Mutating a nanobody against a DUF3310 domain-containing protein

The starting design is a 118-residue nanobody modelled against a DUF3310 domain-containing protein from Adlercreutzia. It lays CDR3 across the target's strands and rests part of its framework on a neighbouring loop. Every structure and binding outcome here comes from prediction, and nothing has been measured.

Target sequence: MKNYGLARKISACDITTGEETEFVTAPAAYMQAKLWCGKHLKGIDEDVVGAYENYAWMYFGARLAGKSEELGLPPELTREGIDEMSERLAIYFDAVEEGDLPLAKSGASKKK

Starting nanobody: EVQLVESGGGLVQPGGSLRLSCAASGYTVSDSPNGWYRQAPGKGREFVAAILNGNRTLYADSVKGRFTISRDNSKNTVYLQMNSLRAEDTAVYYCAAFIKRKRPKLYWGQGTQVTVSS

The two are predicted to dock like this:
């Protein structure tokens, strides 16, 4: 069973290296990020919590996609680690399109 | 279109100073992170300094305390003040702009040569 609804295409640019990286997150990355955020983000200002959530999503997405080393990600995620990542990594989430996945996969809706 | 033009490079003795300029067009320097990178002969390009949104700055350890990045919004220009120059600072210095539209992307200048030699 395939679920494009929780997958995202992430574009990242690391200002400290000048490198650009692109990868597709597995749906499980969203669930891992939600669980981490529920445990670690209690009491954080609502105005900034979304940024922490996005970096957590990128973190787990990169781990599942095998991109952790390329992006210089720490072995464990912390709030301080997100602060560091947010200073050097700019990230953008985009919808997954059919061409972003292996041909053996099917059934994804695309939004433009 | 985005354009970045570096200037201010040259030959300088160890311990000397230079100020590099990066004249930008096609975007507003206060709206985007800007950075300086350098590439010595036979080596990869390395990070030197960045000025981020909100005027926060970030420096490579090798230049901390010696180099200062800044910008002048009225001239749409980013600067790198380089003090206490050393032979290992010899490189082509590049300005880059970190522009986010749909996704993050770096735009590069052509570079300016800095040579530190006796």
């Amino acid at each position: 069973m395939k679920n494009y609804g929780l997958a995202r295409k992430i574009s990242a640019c690391d200002i400290t290296t000048g490198e650009e990286t692109e990868f597709v997150t597995a749906p499980a990355a969203y669930m891992q990020a939600k669980l981490w955020c529920g445990k670690h983000l209690k009491g954080i200002d609502e105005d900034v919590v979304g940024a922490y959530e996005n970096y957590a999503w990128m973190y787990f997405g990169a781990r599942l996609a095998g991109k952790s080393e390329e992006l210089g990600l720490p072995p464990e995620l912390t709030r301080e680690g997100i602060d560091e990542m947010s200073e050097r990594l700019a990230i953008y989430f985009d919808a997954v399109e059919e061409g972003d996945l292996p041909l053996a996969k099917s059934g994804a809706s695309k939004k433009k | 279109e985005v354009q970045l033009v570096e200037s201010g490079g040259g030959l300088v003795q160890p311990g000397g100073s230079l100020r590099l300029s990066c004249a930008a067009s096609g975007y507003t320097v206060s709206d985007s992170p800007n950075g300086w990178y350098r590439q010595a002969p036979g080596k990869g390009r390395e990070f030197v300094a960045a000025i981020l949104n909100g005027n926060r700055t970030l420096y490579a350890d090798s230049v901390k305390g010696r180099f200062t990045i800044s910008r002048d919004n009225s001239k749409n220009t980013v600067y790198l003040q380089m003090n206490s120059l050393r032979a290992e600072d010899t490189a082509v210095y590049y300005c880059a702009a970190f522009i986010k539209r749909k996704r993050p992307k770096l735009y590069w200048g052509q570079g300016t040569q800095v040579t530190v030699s006796s």

Numbering runs sequentially along each chain, without an antibody scheme. In the binder's framework, Y37 packs against target I15 and hydrogen-bonds to its backbone, while F47 touches target T16. In CDR2, R56 forms a salt bridge with E87 on a target helix. CDR3 contributes F98, R103, P104 and L106. Mutations always refer to the binder, and each round is compared with the current lead, the best design so far.

Round 1 combines P33->E in CDR1 with R103->A and L106->M in CDR3. P33 grazes target I15, R103 pairs with target E22 and D94 and lies against Y92, and L106 touches target G18 and makes a backbone hydrogen bond to E20. The trio is flagged as probably looser than the current lead, with no reliable pose. Losing the arginine's salt bridges could be responsible, but the mutations cannot be separated.

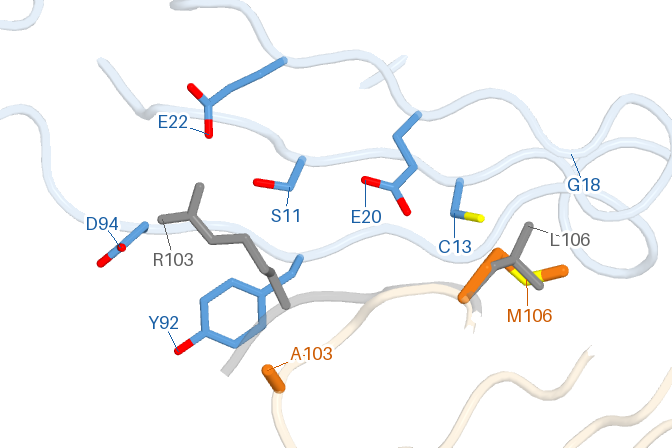
L106->M and R103->A overlaid on the earlier pose near target G18, E20, E22 and D94, with old side chains gray, new ones orange and target residues blue. In every panel, a dashed line is a polar contact in that particular model; a bond that most other predictions lack is treated as absent in the text.

Round 2 tries P104->V alone. The proline sits against target S11, C13, A90 and Y92. Applied to this binder, the mutation is predicted to be detrimental, and the model finds no dependable placement. Proline restricts the backbone, so this version of CDR3 may rely on its stiffness.

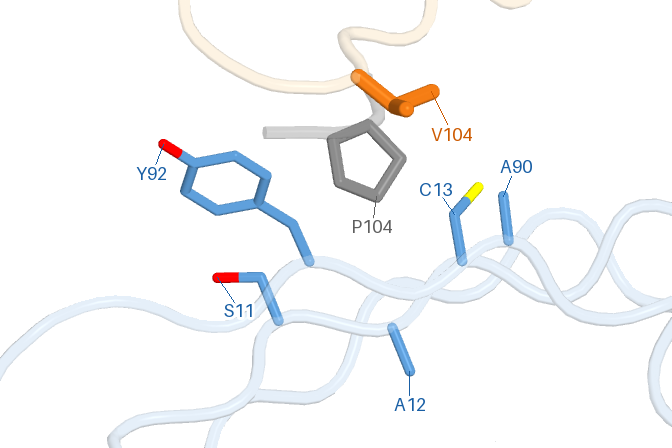
P104->V overlaid on the earlier pose beside target S11, C13, A90 and Y92.

Round 3 makes L106->A, trimming the side chain that touches target G18. This likely favors complex formation, and the variant becomes the current lead. A106 keeps the backbone hydrogen bond to target E20, although the G18 contact goes and binder F98 leaves target A90. A smaller side chain may let the two backbones meet more comfortably.

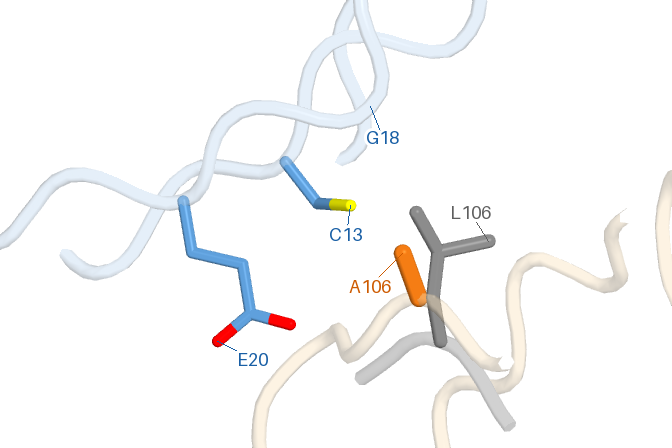
L106->A with target C13, G18 and E20.

Round 4 tests R56->L. In the current lead, this arginine only brushes target E87. The variant is flagged as probably looser, and its position on the target is uncertain. So light a contact explains little, though a positive charge near the glutamate may help at a distance.

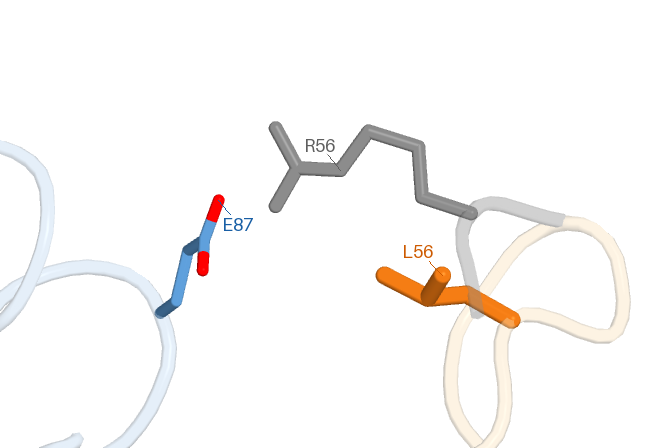
R56->L beside target E87.

Round 5 brings together L52->Y, F98->S and A106->T. L52, in CDR2, rests on target E87, F98 covers target C13, I15 and G18, and A106 holds the backbone bond to target E20. The set is predicted to be strongly detrimental to binding, and no convincing complex emerges. Serine would leave a hydrophobic patch uncovered, which is one possible cause among several.

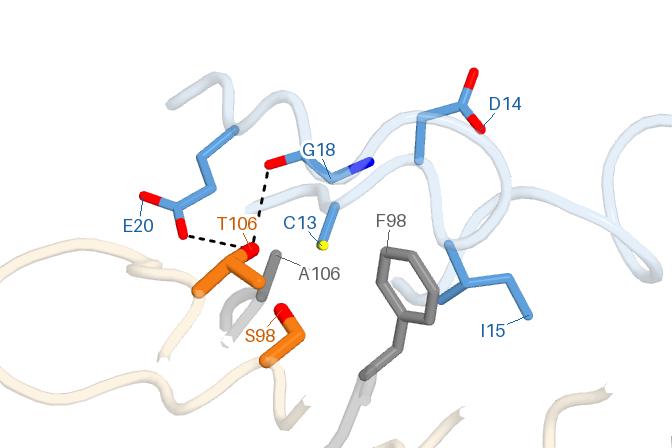
F98->S and A106->T near target C13, I15, G18 and E20.

Round 6 combines L52->I, K102->R and A106->Y. L52 contacts target E87, K102 in CDR3 lies against target Y92, and A106 bonds to target E20. Together they likely disfavor complex formation by a wide margin, leaving no trustworthy pose. Tyrosine may crowd a site where trimming helped, but it is not tested alone.

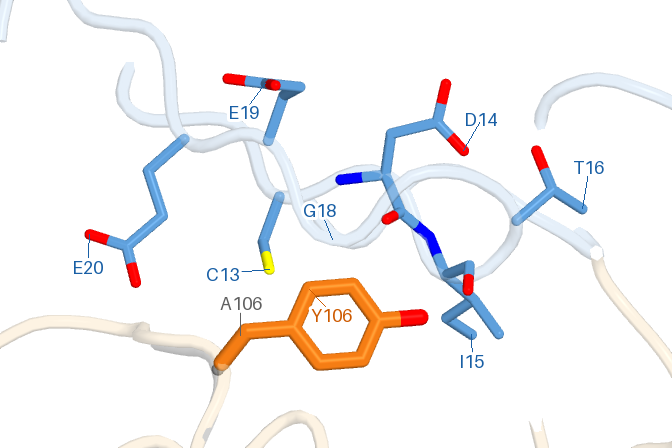
A106->Y overlaid on the earlier pose near target C13, G18, E19 and E20.

Round 7 returns to the arginine that skims target E87, with R56->S. It is flagged as probably looser than the current lead, again without a settled pose. Both a greasy and a small polar replacement have now fared worse, suggesting that this lead benefits from a positive charge near E87.

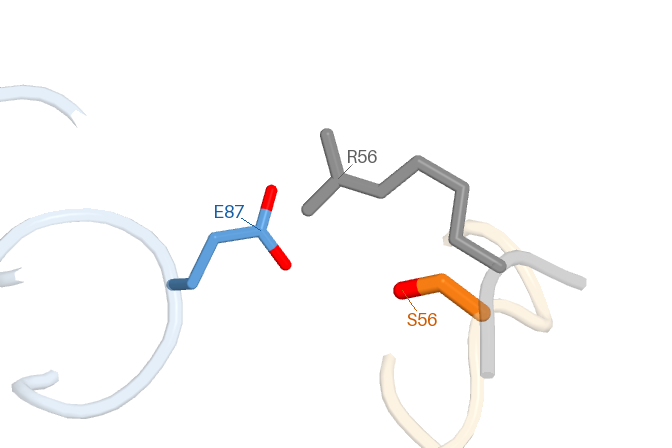
R56->S beside target E87.

Round 8 joins R56->S to L52->F and K105->R. L52 packs against target E87, R56 grazes it, and K105 in CDR3 lightly touches target C13 and E20. The combination is predicted to be detrimental, and the binder cannot be placed with confidence. R56->S already does this alone, so little is learned about its companions.

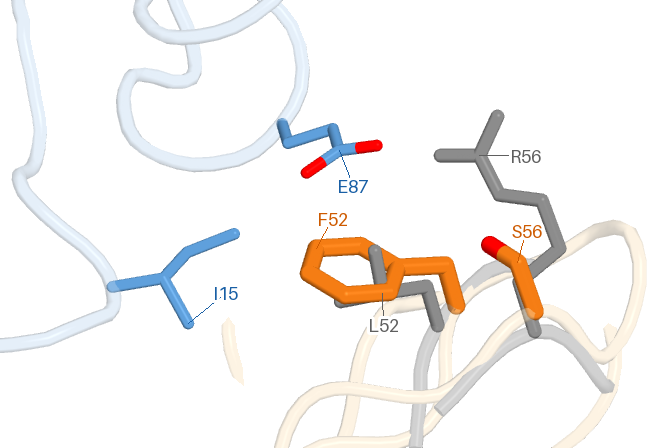
L52->F and R56->S with target I15 and E87.

Round 9 makes K100->I in CDR3. The lysine hydrogen-bonds to the backbone of target I91 and lies along Y92. The mutation likely disfavors complex formation, and no reliable pose results. Isoleucine offers hydrocarbon surface but lacks lysine's reach and polar tip, which may be what the target backbone needs.

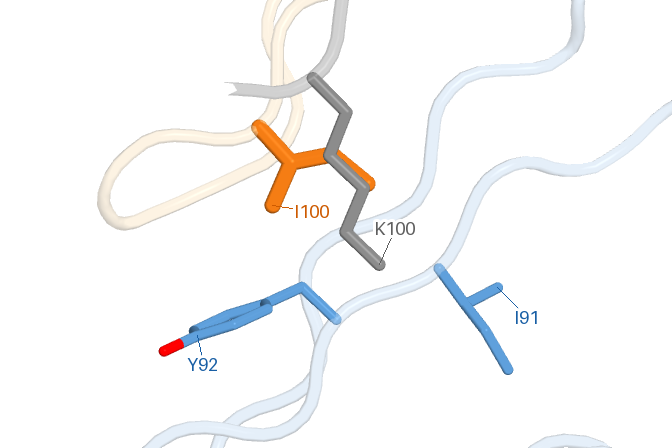
K100->I near target I91 and Y92.

Round 10 tries L52->K, where leucine rests on target E87. It is flagged as probably tighter and becomes the current lead. K52 forms a salt bridge with E87 and a hydrogen bond to its backbone, while binder R45 gains a salt bridge with target E19. Lysine plausibly suits this acidic spot because it keeps a hydrocarbon stem and adds a complementary charge.

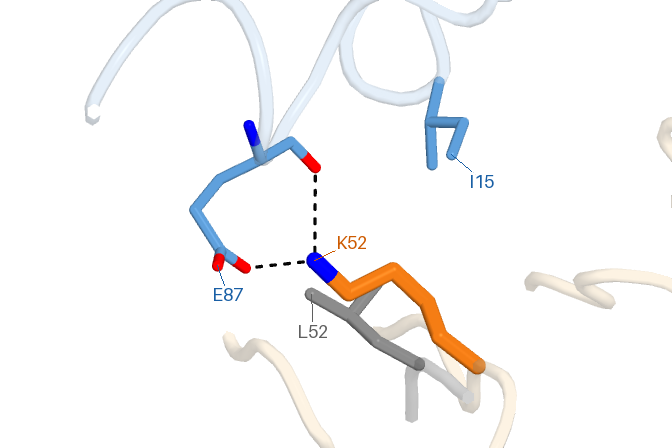
L52->K with target I15 and E87.

Round 11 tests F98->Y, adding a hydroxyl to the ring that covers target C13, I15 and G18. Applied to this binder, it is predicted to be severely detrimental, with no credible placement. The hydroxyl may be too bulky here, or may be buried without a hydrogen-bonding partner.

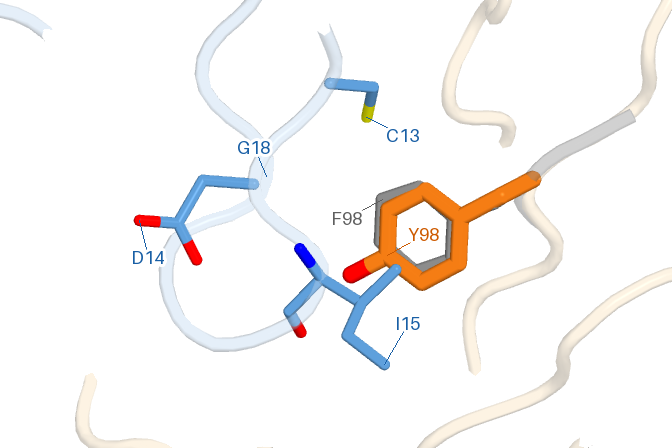
F98->Y against target C13, D14, I15 and G18.

Round 12 combines L58->R in CDR2 with P104->V and A106->K. L58 just reaches target T16, P104 covers target S11, A12, C13 and A90, and A106 both touches and bonds to target E20. The set likely disfavors complex formation heavily, and the pose is unresolved. Valine has already fared worse alone and lysine restores bulk at 106, so either could contribute, as could the new arginine.

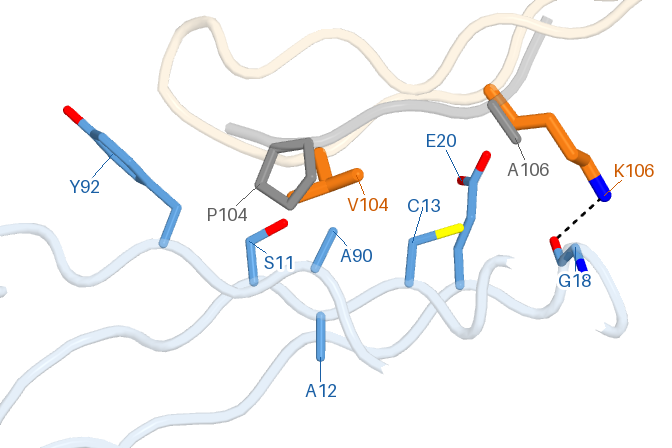
P104->V and A106->K near target S11, C13, E20 and A90.

Round 13 makes A50->L in CDR2, R103->H and P104->Y. A50 grazes target I15, R103 pairs with target D94 and packs against S11 and Y92, and P104 sits on the patch around target C13. The variant is flagged as probably far looser, with no dependable pose. Histidine would weaken the charge pairing and the larger side chains could crowd the interface, but these effects are not separated.

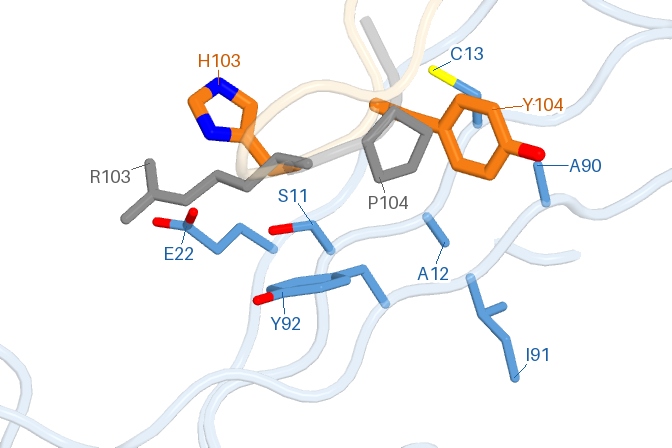
P104->Y and R103->H overlaid on the earlier pose near target S11, C13, E22 and Y92.

Round 14 combines F98->I, K102->R and P104->V. F98 covers target C13, I15 and G18, K102 touches target Y92 and pairs with D94, and P104 contacts target S11, A12, C13 and A90. The set is predicted to be beneficial for binding, and all of it enters the current lead. I98 keeps C13 and I15, and R102 keeps the D94 salt bridge. V104 extends its packing to target I91 and Y92 and makes a backbone hydrogen bond to S11, using an amide hydrogen that proline lacks. Elsewhere, binder Y37 reaches target T17 and R103 pairs with target E20, while the R45 salt bridge is lost.

Valine at 104 fared worse in round 2, so its value appears to depend on its surroundings. Positions 98 and 104 both touch target C13, and a smaller residue at 98 may let valine settle. The earlier changes at 52 and 106 could also matter, and no single mutation can take the credit.

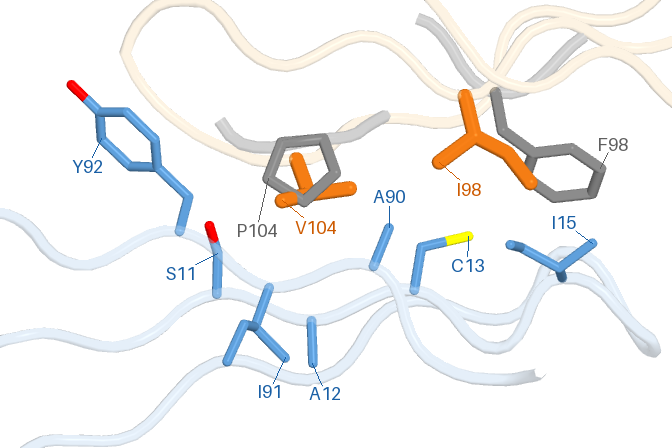
P104->V and F98->I against target S11, C13, I15, A90 and Y92.

Round 15 tries I98->L, swapping the isoleucine on target C13 and I15 for its isomer. This likely disfavors complex formation. L98 touches the same residues, and binder F47 and A50 gain contact with I15, but Y37 loses target T17 and V104 loses target A12. The different branching may shift how the binder sits, though the contacts alone do not clearly explain the result.

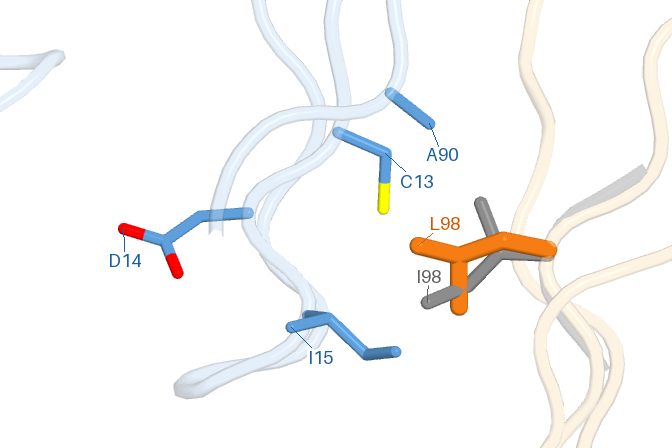
I98->L near target C13, I15 and A90.

Round 16 combines P33->I, R56->S and K105->R. P33 now packs against target I15, R56 has a salt bridge with target E87, and K105 rests on target E20. The variant is flagged as probably tighter and becomes the current lead. I33 and R105 keep the same partners, while S56 makes no lasting contact. Binder K52 loses its I15 contact and E87 salt bridge, and V104 leaves target I91, so the contacts do not account for the gain. Isoleucine may fit I15 better, and having K52 near E87 may make R56 more dispensable than in round 7, but neither idea is tested alone.

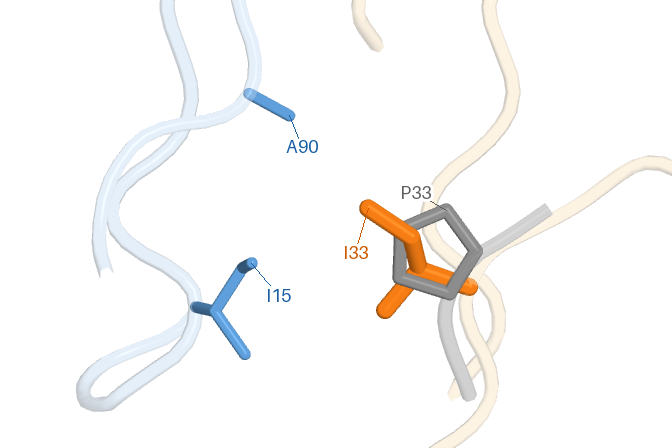
P33->I beside target I15 and A90.

Round 17 tests R102->H, where the arginine now only skims target Y92 and D94. It is predicted to be about neutral for binding, and the current lead stays. Histidine touches the same residues just as lightly, suggesting that this position contributes little in this lead.

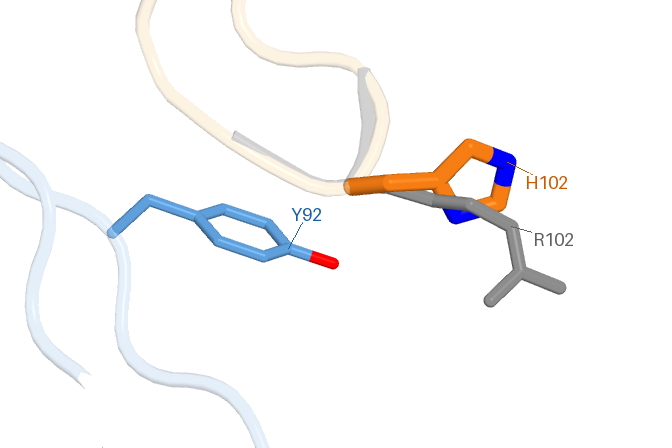
R102->H near target Y92.

Round 18 makes A50->V, R103->F and V104->N. A50 grazes target I15, R103 pairs with target E22, and V104 bonds to target S11 while covering S11, A12 and C13. Together they likely disfavor complex formation strongly, and no reliable pose is found. Removing a salt bridge and placing a polar amide on a largely nonpolar patch are both plausible causes.

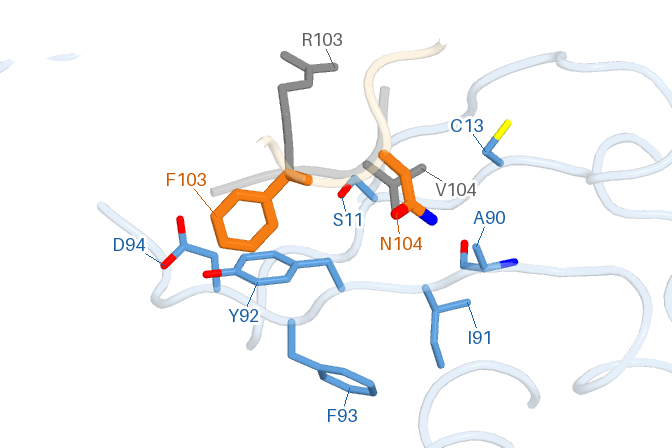
V104->N and R103->F overlaid on the earlier pose near target S11, C13, Y92 and D94.

The best design overall is the lead from round 16, carrying P33->I, L52->K, R56->S, F98->I, K102->R, P104->V, K105->R and L106->A. It is predicted to bind far better than the start, although its modelled interface is only moderately confident.

Final nanobody: EVQLVESGGGLVQPGGSLRLSCAASGYTVSDSINGWYRQAPGKGREFVAAIKNGNSTLYADSVKGRFTISRDNSKNTVYLQMNSLRAEDTAVYYCAAIIKRRRVRAYWGQGTQVTVSS

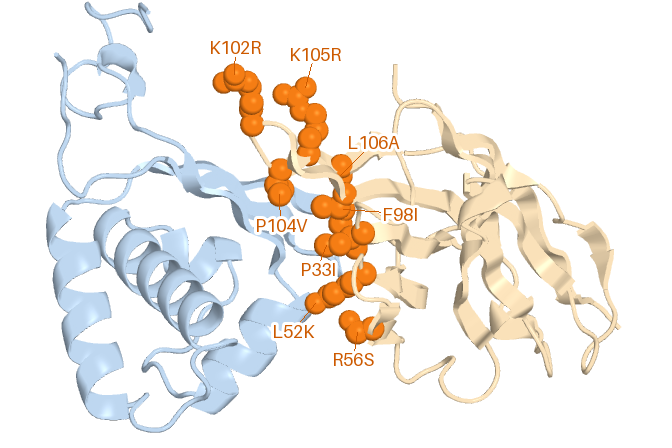
The final complex, with the target pale blue, the binder pale orange and side chains that differ from the start as orange spheres.

The predictions favor a binder that covers the target's S11 to I15 stretch with compact hydrophobic side chains. Binder I98 and V104 share C13, with valine favored only alongside other changes, while I33 and I98 meet I15. Framework Y37, F47 and W108 touch target T17, T16 and G18, respectively. Hydrogen bonds to the target backbone run from Y37 to I15, K100 to I91 and K52 to S86 and E87, while the backbones of V104 and A106 bond to target S11 and E20.

Around that patch, the models favor long, positively charged side chains: lysine at 52 near target E87, lysine at 100, and arginine at 103 facing target E22. Position 106 does best with a small alanine, and 102 tolerates histidine. The predictions argue against tyrosine or leucine at 98, isoleucine at 100, and removing R56 when no other positive charge serves E87. Bulk at 106, a large or polar residue at 104 and loss of R103 also look unfavorable, though that evidence comes only from combined mutations.